Client: My target is Alpha-aspartyl dipeptidase Peptidase E from Vagococcus: MKQLFLCSSFQDSYQKLENFSTNKLTGSQVAFFNTASQVEEYSEYVDQSFNLLKELGMIPFVVNIESTTLEEVIVSADIIFVAGGNTFYLLQELRKSNADQLIINHINKGKLYIGESAGSVIMSPDINYIQCMDEPEKAPNLKRTDGLHVINTYPVPHAETDYLGEAALKIQDIYQDRLELVILRDDDVMIYSDVSPLEP

The starting nanobody is: QVQLQESGGGLVQAGGSLRLSCAASGSTLGLNVMGWYRQAPGKEREFVAGILLNGDTLYADSVKGRFTISRDNDTVYLQMNSLKPEDTAVYYCAATRRNYIVSGNSWSYWGQGTQVTVSS

Predicted starting complex, target first:
Amino acid sequence: MKQLFLCSSFQDSYQKLENFSTNKLTGSQVAFFNTASQVEEYSEYVDQSFNLLKELGMIPFVVNIESTTLEEVIVSADIIFVAGGNTFYLLQELRKSNADQLIINHINKGKLYIGESAGSVIMSPDINYIQCMDEPEKAPNLKRTDGLHVINTYPVPHAETDYLGEAALKIQDIYQDRLELVILRDDDVMIYSDVSPLEP
Amino acid sequence: QVQLQESGGGLVQAGGSLRLSCAASGSTLGLNVMGWYRQAPGKEREFVAGILLNGDTLYADSVKGRFTISRDNDTVYLQMNSLKPEDTAVYYCAATRRNYIVSGNSWSYWGQGTQVTVSS
């Protein structure tokens, strides 16, 4: 059984994680991916998310995606957290390192996945729809935009915000009739329980 | 076609408890999510709690630790403890065939609502 906690802004939604009644949070080792933010000008929300995991009693550690021990680190973690940033860059680096498959395998073993913004979007069947928010050109070596496809829906983060609400509306205008969009305000959370993608 | 019927509302003093029930009937196969919303007079309808078929739950921050959602097949319950006057609202049962809960998202099926009044 898959357990996904997908949000727009972890800072604005983290208390709902405590209300997610089937998880043991305290003492959990969290593999923390800050990959998406490495090409962003502003990344203070990443440090805030890391500290909030500690506040909830978890033990986060930042994953070195270039490490030769990457597989051992991911397999041994109780929880995976993927922070926001540029979704195209995130996908590029996860593929380059094979972390994408390691994350999928971890989820398929029933381990909790927490996604923030780009970390939520990456779970979709394809990330191309997010280009109104994120710049594809920050991922020049990315050849295909297929997501990790853990879910059959398309999260749209930062809805109704001053800084990206217009982009979220534009995504809805373009894709609402073609894709099952899941609109997430910064305080919204999507909890997903499907074992695998069920619908083509 | 799914019909949802709430019961268990009423008047209770602050600090008291109530248990709401909602029975689904009709074409109930594949109702993966059931839950509760509430609407106070003059306010927008807000999410209270949701439960997936596998038992995973999501609660609004305002009811954390006081309310418990549970489910037995096509019946969902909301145990409300330590009730406060601000919990006064019409409580709506909701359901969807989607396999995820999203706070603030639209649901496919709605009940008619049951009044809960908490006196001070």

How does it sit?

Consultant: The structures are computed, and every effect I describe rests on a prediction of interface quality, not a measurement. Numbering is sequential along each chain, with no antibody scheme.

The binder's CDR3 runs alongside a target strand, with N99, I101 and S103 pairing backbone to backbone with the target's S193, I191 and V189. Binder Y100 lies against target T153, V182, M190 and Y192 and hydrogen bonds to E180, which also forms a salt bridge with binder R98. From CDR2, L58 rests on the target's K16 and I191.

Client: What does D56S/S106Q do?

Consultant: It gives a better predicted binder, and both swaps are carried forward. In CDR2, position 56 trades packing on target F20 and T22 for a hydrogen bond to S193. In CDR3, S106 has no lasting contact, whereas the longer glutamine bonds to the backbone of target L181 and touches V182. Either swap could account for the gain.

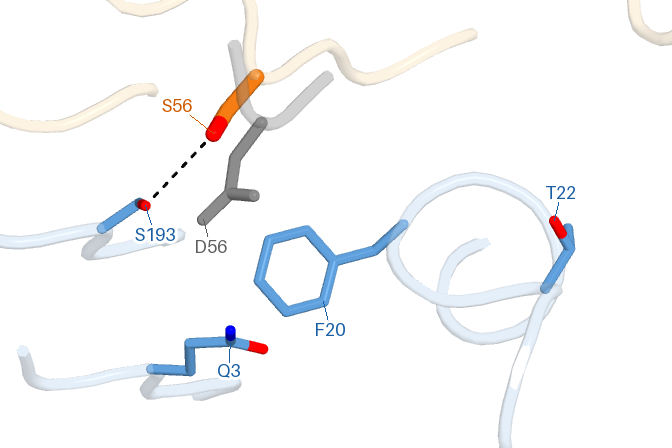
D56S is shown with the old side chain gray, the new one orange, and target Q3, F20, T22 and S193 blue. Here and below, any dashes link polar atoms that lie close in one sampled model; the description keeps to bonds found in a majority of the models.

Client: And L52F/L58Q/I101F/Q106Y on top of that?

Consultant: That variant is a far poorer predicted binder. It has no reliable placement, so its new contacts are unknown. The swaps put both L58's packing and Q106's bond to target L181 at risk while adding aromatic bulk, but I can't single out a cause.

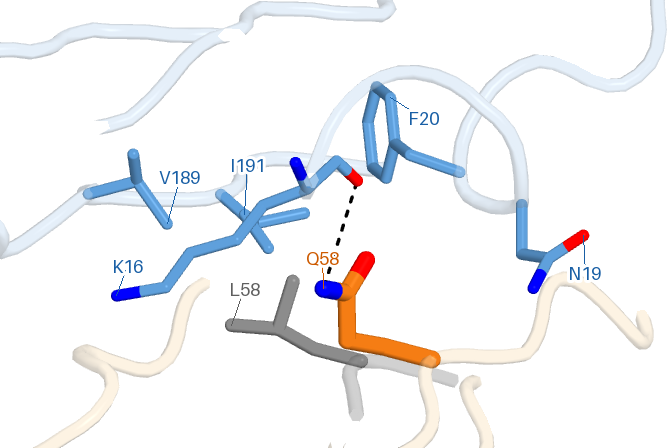
L58Q is shown with target K16, N19, F20, V189 and I191.

Client: What about Q106K alone?

Consultant: It is a poorer predicted binder than the best design so far. Lysine loses the glutamine's hold on target L181 and V182 and finds no steady partner. Contacts appear elsewhere, including a bond from binder T57 to the backbone of target N19, but apparently do not compensate.

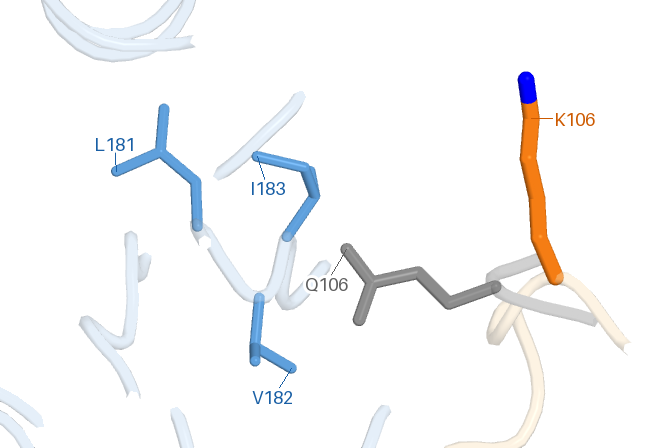
Q106K appears beside target L181, V182 and I183.

Client: How does I101N fare?

Consultant: The result is a much poorer predicted binder, with no dependable pose. I101 pairs with target I191 through its backbone, which asparagine could do in principle. I infer that the side chain matters too, perhaps because a hydrophobic group shelters the pairing or helps the loop keep its shape.

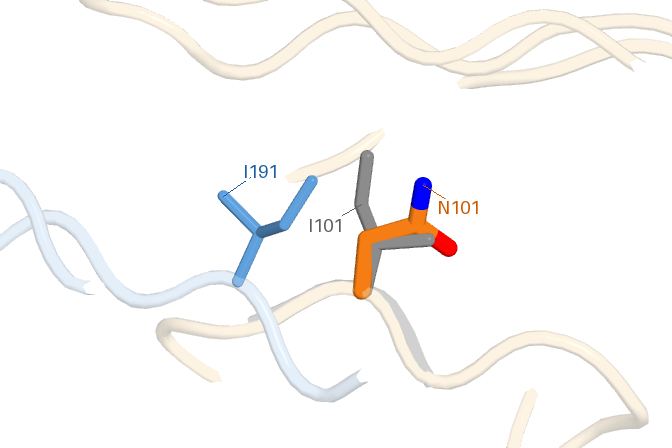
I101N appears beside target I191.

Client: Suppose the swaps are N32Y/Y100V/I101D/S103H.

Consultant: You get a far poorer predicted binder that cannot be placed with confidence. N32, in CDR1, only grazes target P197, but the other positions are central. Valine lacks Y100's ring and hydroxyl, aspartate brings charge beside target I191, and histidine replaces the small serine that bonds to target D188 and V189. Any of these could do the damage.

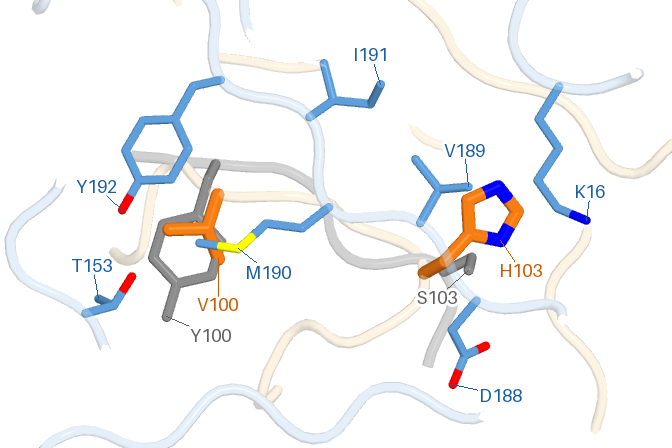
Y100V and S103H are laid onto the earlier design's pose, with target K16, T153, D188, V189, M190, I191 and Y192.

Client: What happens with L52Q/L58D?

Consultant: This CDR2 pair makes a much poorer predicted binder, and its pose is uncertain. L52 only brushes target S193, while L58 lies on target K16 and I191. Aspartate might seem a match for that lysine, but it probably cannot replace leucine's nonpolar surface. L52Q may contribute as well.

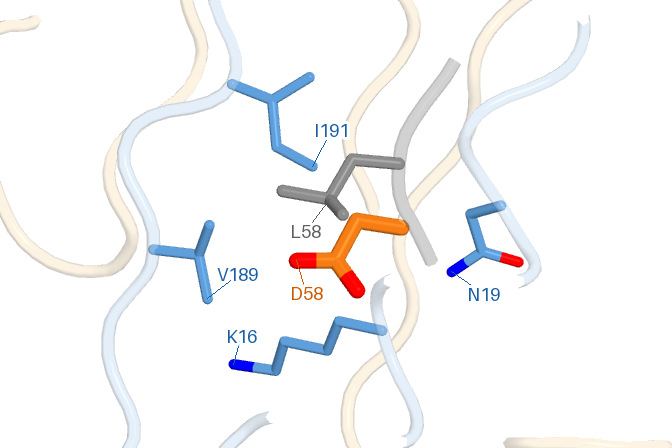
L58D is drawn with target K16, N19, V189 and I191.

Client: And S103V?

Consultant: It is a far poorer predicted binder, without a trustworthy pose. Besides pairing through its main chain, S103 hydrogen bonds to target D188 and the backbone of V189. Valine has no hydroxyl, so it likely leaves those polar groups without a partner.

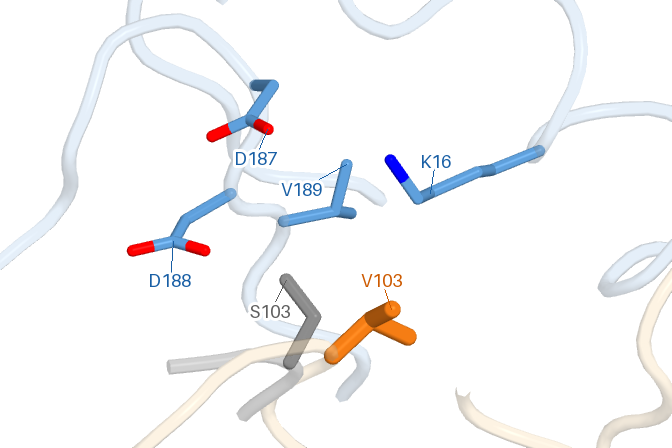
S103V is shown among target K16, D187, D188 and V189.

Client: What does R98Q/V102P give?

Consultant: A much poorer predicted binder, with no clear placement. Glutamine removes the charge that R98 offers target E180. Proline replaces a valine resting on target V182 and M190, and may distort the paired stretch of CDR3. The two effects can't be separated here.

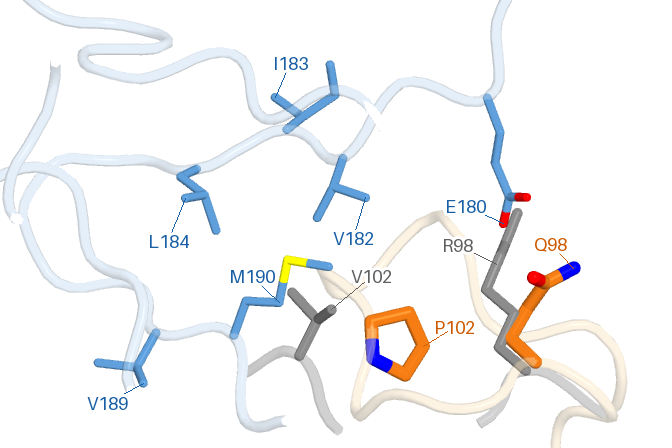
V102P and R98Q are laid onto the earlier design's pose, with target E180, V182, I183, L184, V189 and M190.

Client: How about I101E?

Consultant: Glutamate there yields a far poorer predicted binder, and the pose becomes unreliable. As with asparagine, the backbone atoms that pair with target I191 are still present, which strengthens the inference that this position needs a nonpolar side chain.

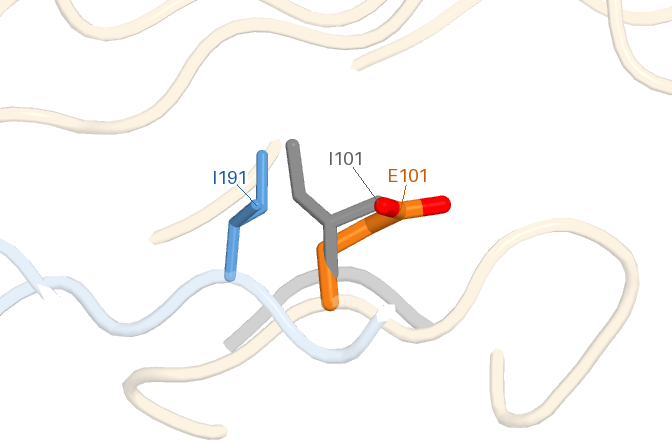
I101E is drawn next to target I191.

Client: And L52T/S56V/Y100F/S103Y?

Consultant: Together they produce a much poorer predicted binder, too uncertainly placed to read contacts from. S56V and Y100F remove hydroxyls from residues that bond to target S193 and E180, and S103Y puts a large ring where serine fits against target D188. Lost hydrogen bonds and crowding are both plausible causes.

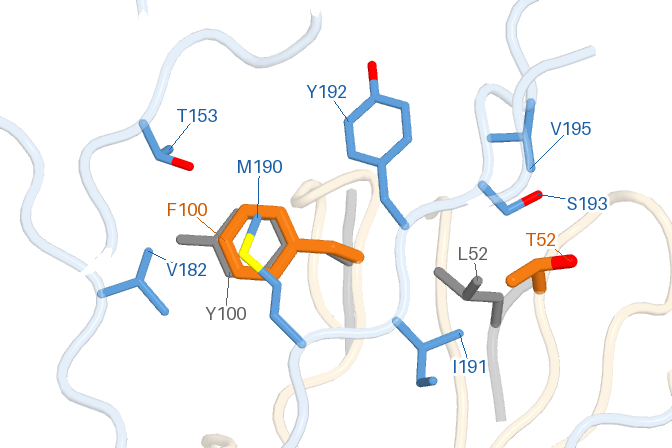
Y100F and L52T appear with target T153, V182, M190, I191, Y192, S193 and V195.

Client: What about S103T?

Consultant: This variant is a far better predicted binder and becomes the best design so far. Threonine keeps serine's bonds to target D188 and V189 and adds packing against K16. Valine has a similar shape and fares badly, so the hydroxyl seems essential, with the methyl adding a closer fit. Elsewhere, framework E44 gains a salt bridge to target R185, while binder D61 loses its bridge to target K16 and binder V102 leaves target M190.

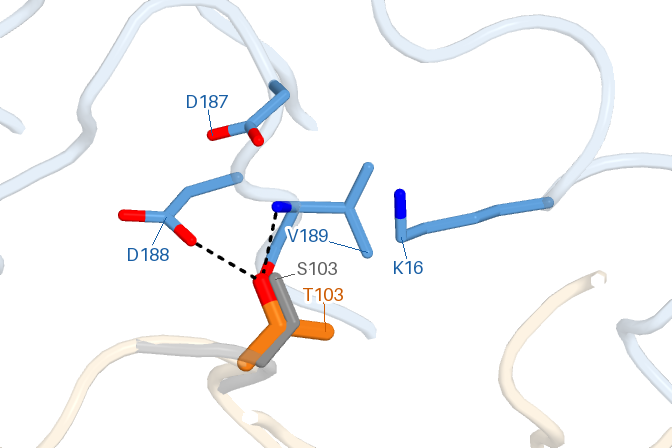
S103T is shown among target K16, D187, D188 and V189.

Client: From there, what does L58I do?

Consultant: It makes a poorer predicted binder, so leucine stays. L58 spans target K16, N19, F20 and I191, whereas isoleucine retains only I191. Both are hydrophobic, so shape is the likely difference: leucine branches farther from the backbone and seems to reach across the patch more easily.

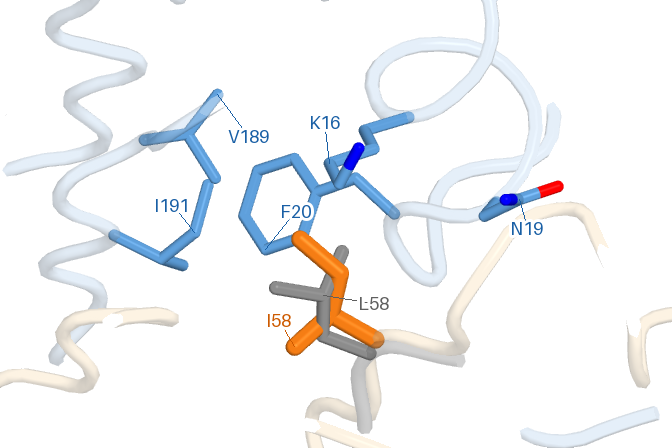
L58I is drawn with target K16, N19, F20, V189 and I191.

Client: And I101L?

Consultant: That is a better predicted binder, and the swap is kept. The backbone pairing with target I191 persists, although binder positions 101 and 58 both stop packing on that residue, and binder V102 regains target M190. These contacts don't clearly explain the gain.

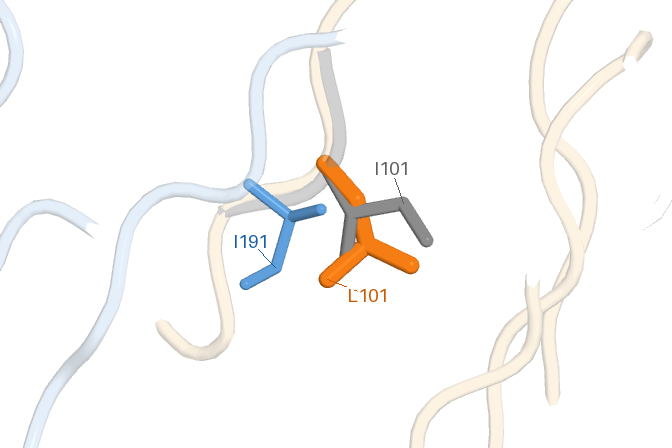
I101L appears beside target I191.

Client: How does R98T turn out?

Consultant: It leaves a far poorer predicted binder. The salt bridge to target E180 disappears, and the short, neutral threonine makes no stable contact. Other contacts shift too, including the loss of binder E44's bridge to target R185. Arginine's reach and charge appear to anchor this end of CDR3.

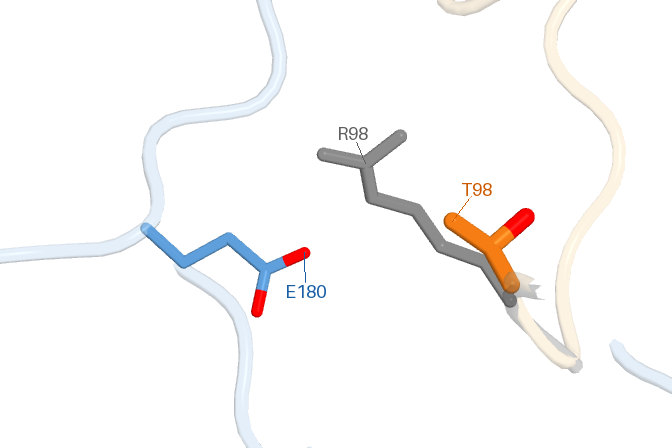
R98T is shown with target E180.

Client: What about L52F/L53R/N99E/N105L?

Consultant: The combination is a better predicted binder, and all four swaps carry forward. F52 packs against target I191 and S193, which leucine only skims. E99 gives up a hydrogen bond to target Y192 but still lies against it, and forms a salt bridge with target K2. R53 loses leucine's contact with target V195, and position 105 has no steady partner before or after. Nearby, binder N54 now bonds to the backbone of target S193 and V195. The ring and the charge pair are plausible contributors, but neither is isolated.

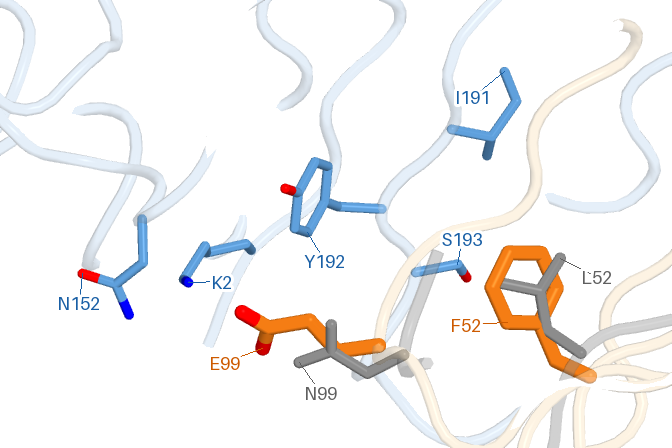
N99E and L52F are drawn with target K2, N152, I191, Y192 and S193.

Client: And N54D/L58D/R98H/G104E?

Consultant: That set gives a much poorer predicted binder with no credible pose. It alters N54, strips L58's nonpolar surface and replaces the arginine that pairs with target E180. It also puts an acid where G104 just reaches target R185 and D188. Single swaps at 58 and 98 already do harm, so there may be several causes.

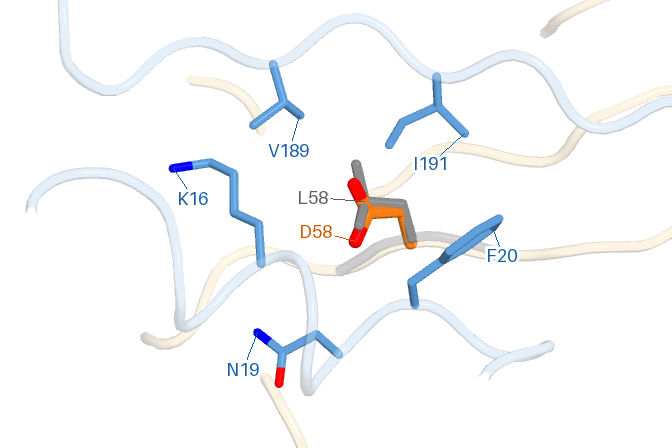
L58D is laid onto the earlier design's pose, with target K16, N19, F20, V189 and I191.

Client: What comes of L58N/L101I?

Consultant: A far poorer predicted binder, whose placement is unresolved. Returning to isoleucine undoes an earlier gain, but earlier designs hold their pose with it. That points suspicion at the polar asparagine, replacing a leucine that covers target K16, F20 and I191, though the pair doesn't prove it.

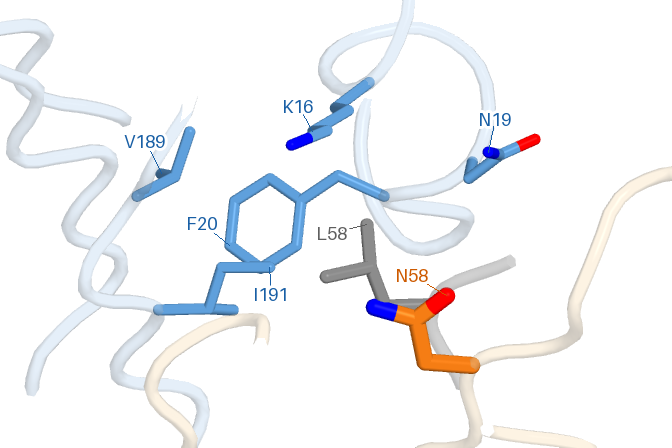
L58N appears with target K16, N19, F20, V189 and I191.

Client: And Q106L?

Consultant: Compared with the best design so far, it is a poorer predicted binder. Glutamine here bonds to the backbone of target L181 and I183 and rests on I183, while leucine only touches V182. This stretch of exposed backbone seems to prefer an amide to a purely nonpolar group.

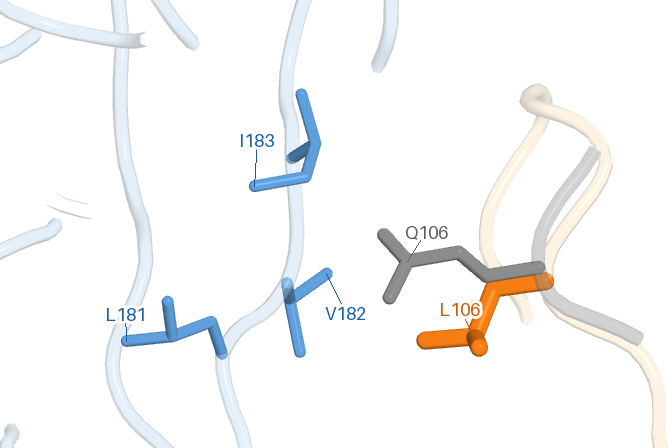
Q106L is shown beside target L181, V182 and I183.

Client: Which design comes out best overall?

Consultant: The one carrying L52F/L53R/D56S/N99E/I101L/S103T/N105L/S106Q, a far better predicted binder than the start, with a confidently modelled interface: QVQLQESGGGLVQAGGSLRLSCAASGSTLGLNVMGWYRQAPGKEREFVAGIFRNGSTLYADSVKGRFTISRDNDTVYLQMNSLKPEDTAVYYCAATRREYLVTGLQWSYWGQGTQVTVSS

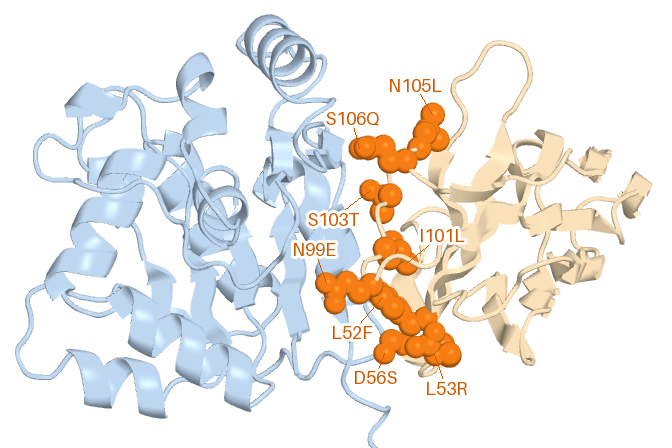
The whole final complex shows the target in pale blue and the binder in pale orange, with side chains that differ from the start as orange spheres.

Client: So what does this target want from a binder?

Consultant: The predictions favor a CDR3 paired with the target strand at V189 and I191, with an aliphatic residue at binder position 101, preferably leucine, and a small hydroxyl-bearing one at 103, preferably threonine. They favor arginine at 98 for target E180, and glutamine at 106 for the target backbone at L181 and I183. Binder Y100 and V102 supply packing around target V182, though neither is varied alone.

In CDR2, leucine is preferred at 58, where even isoleucine falls short. F52 and S56, like E99 in CDR3, belong to favorable combinations without individual proof. The predictions argue against polar or acidic residues at 101 and probably 58, against losing the hydroxyl at 103 or the charge at 98, and against replacing the amide at 106.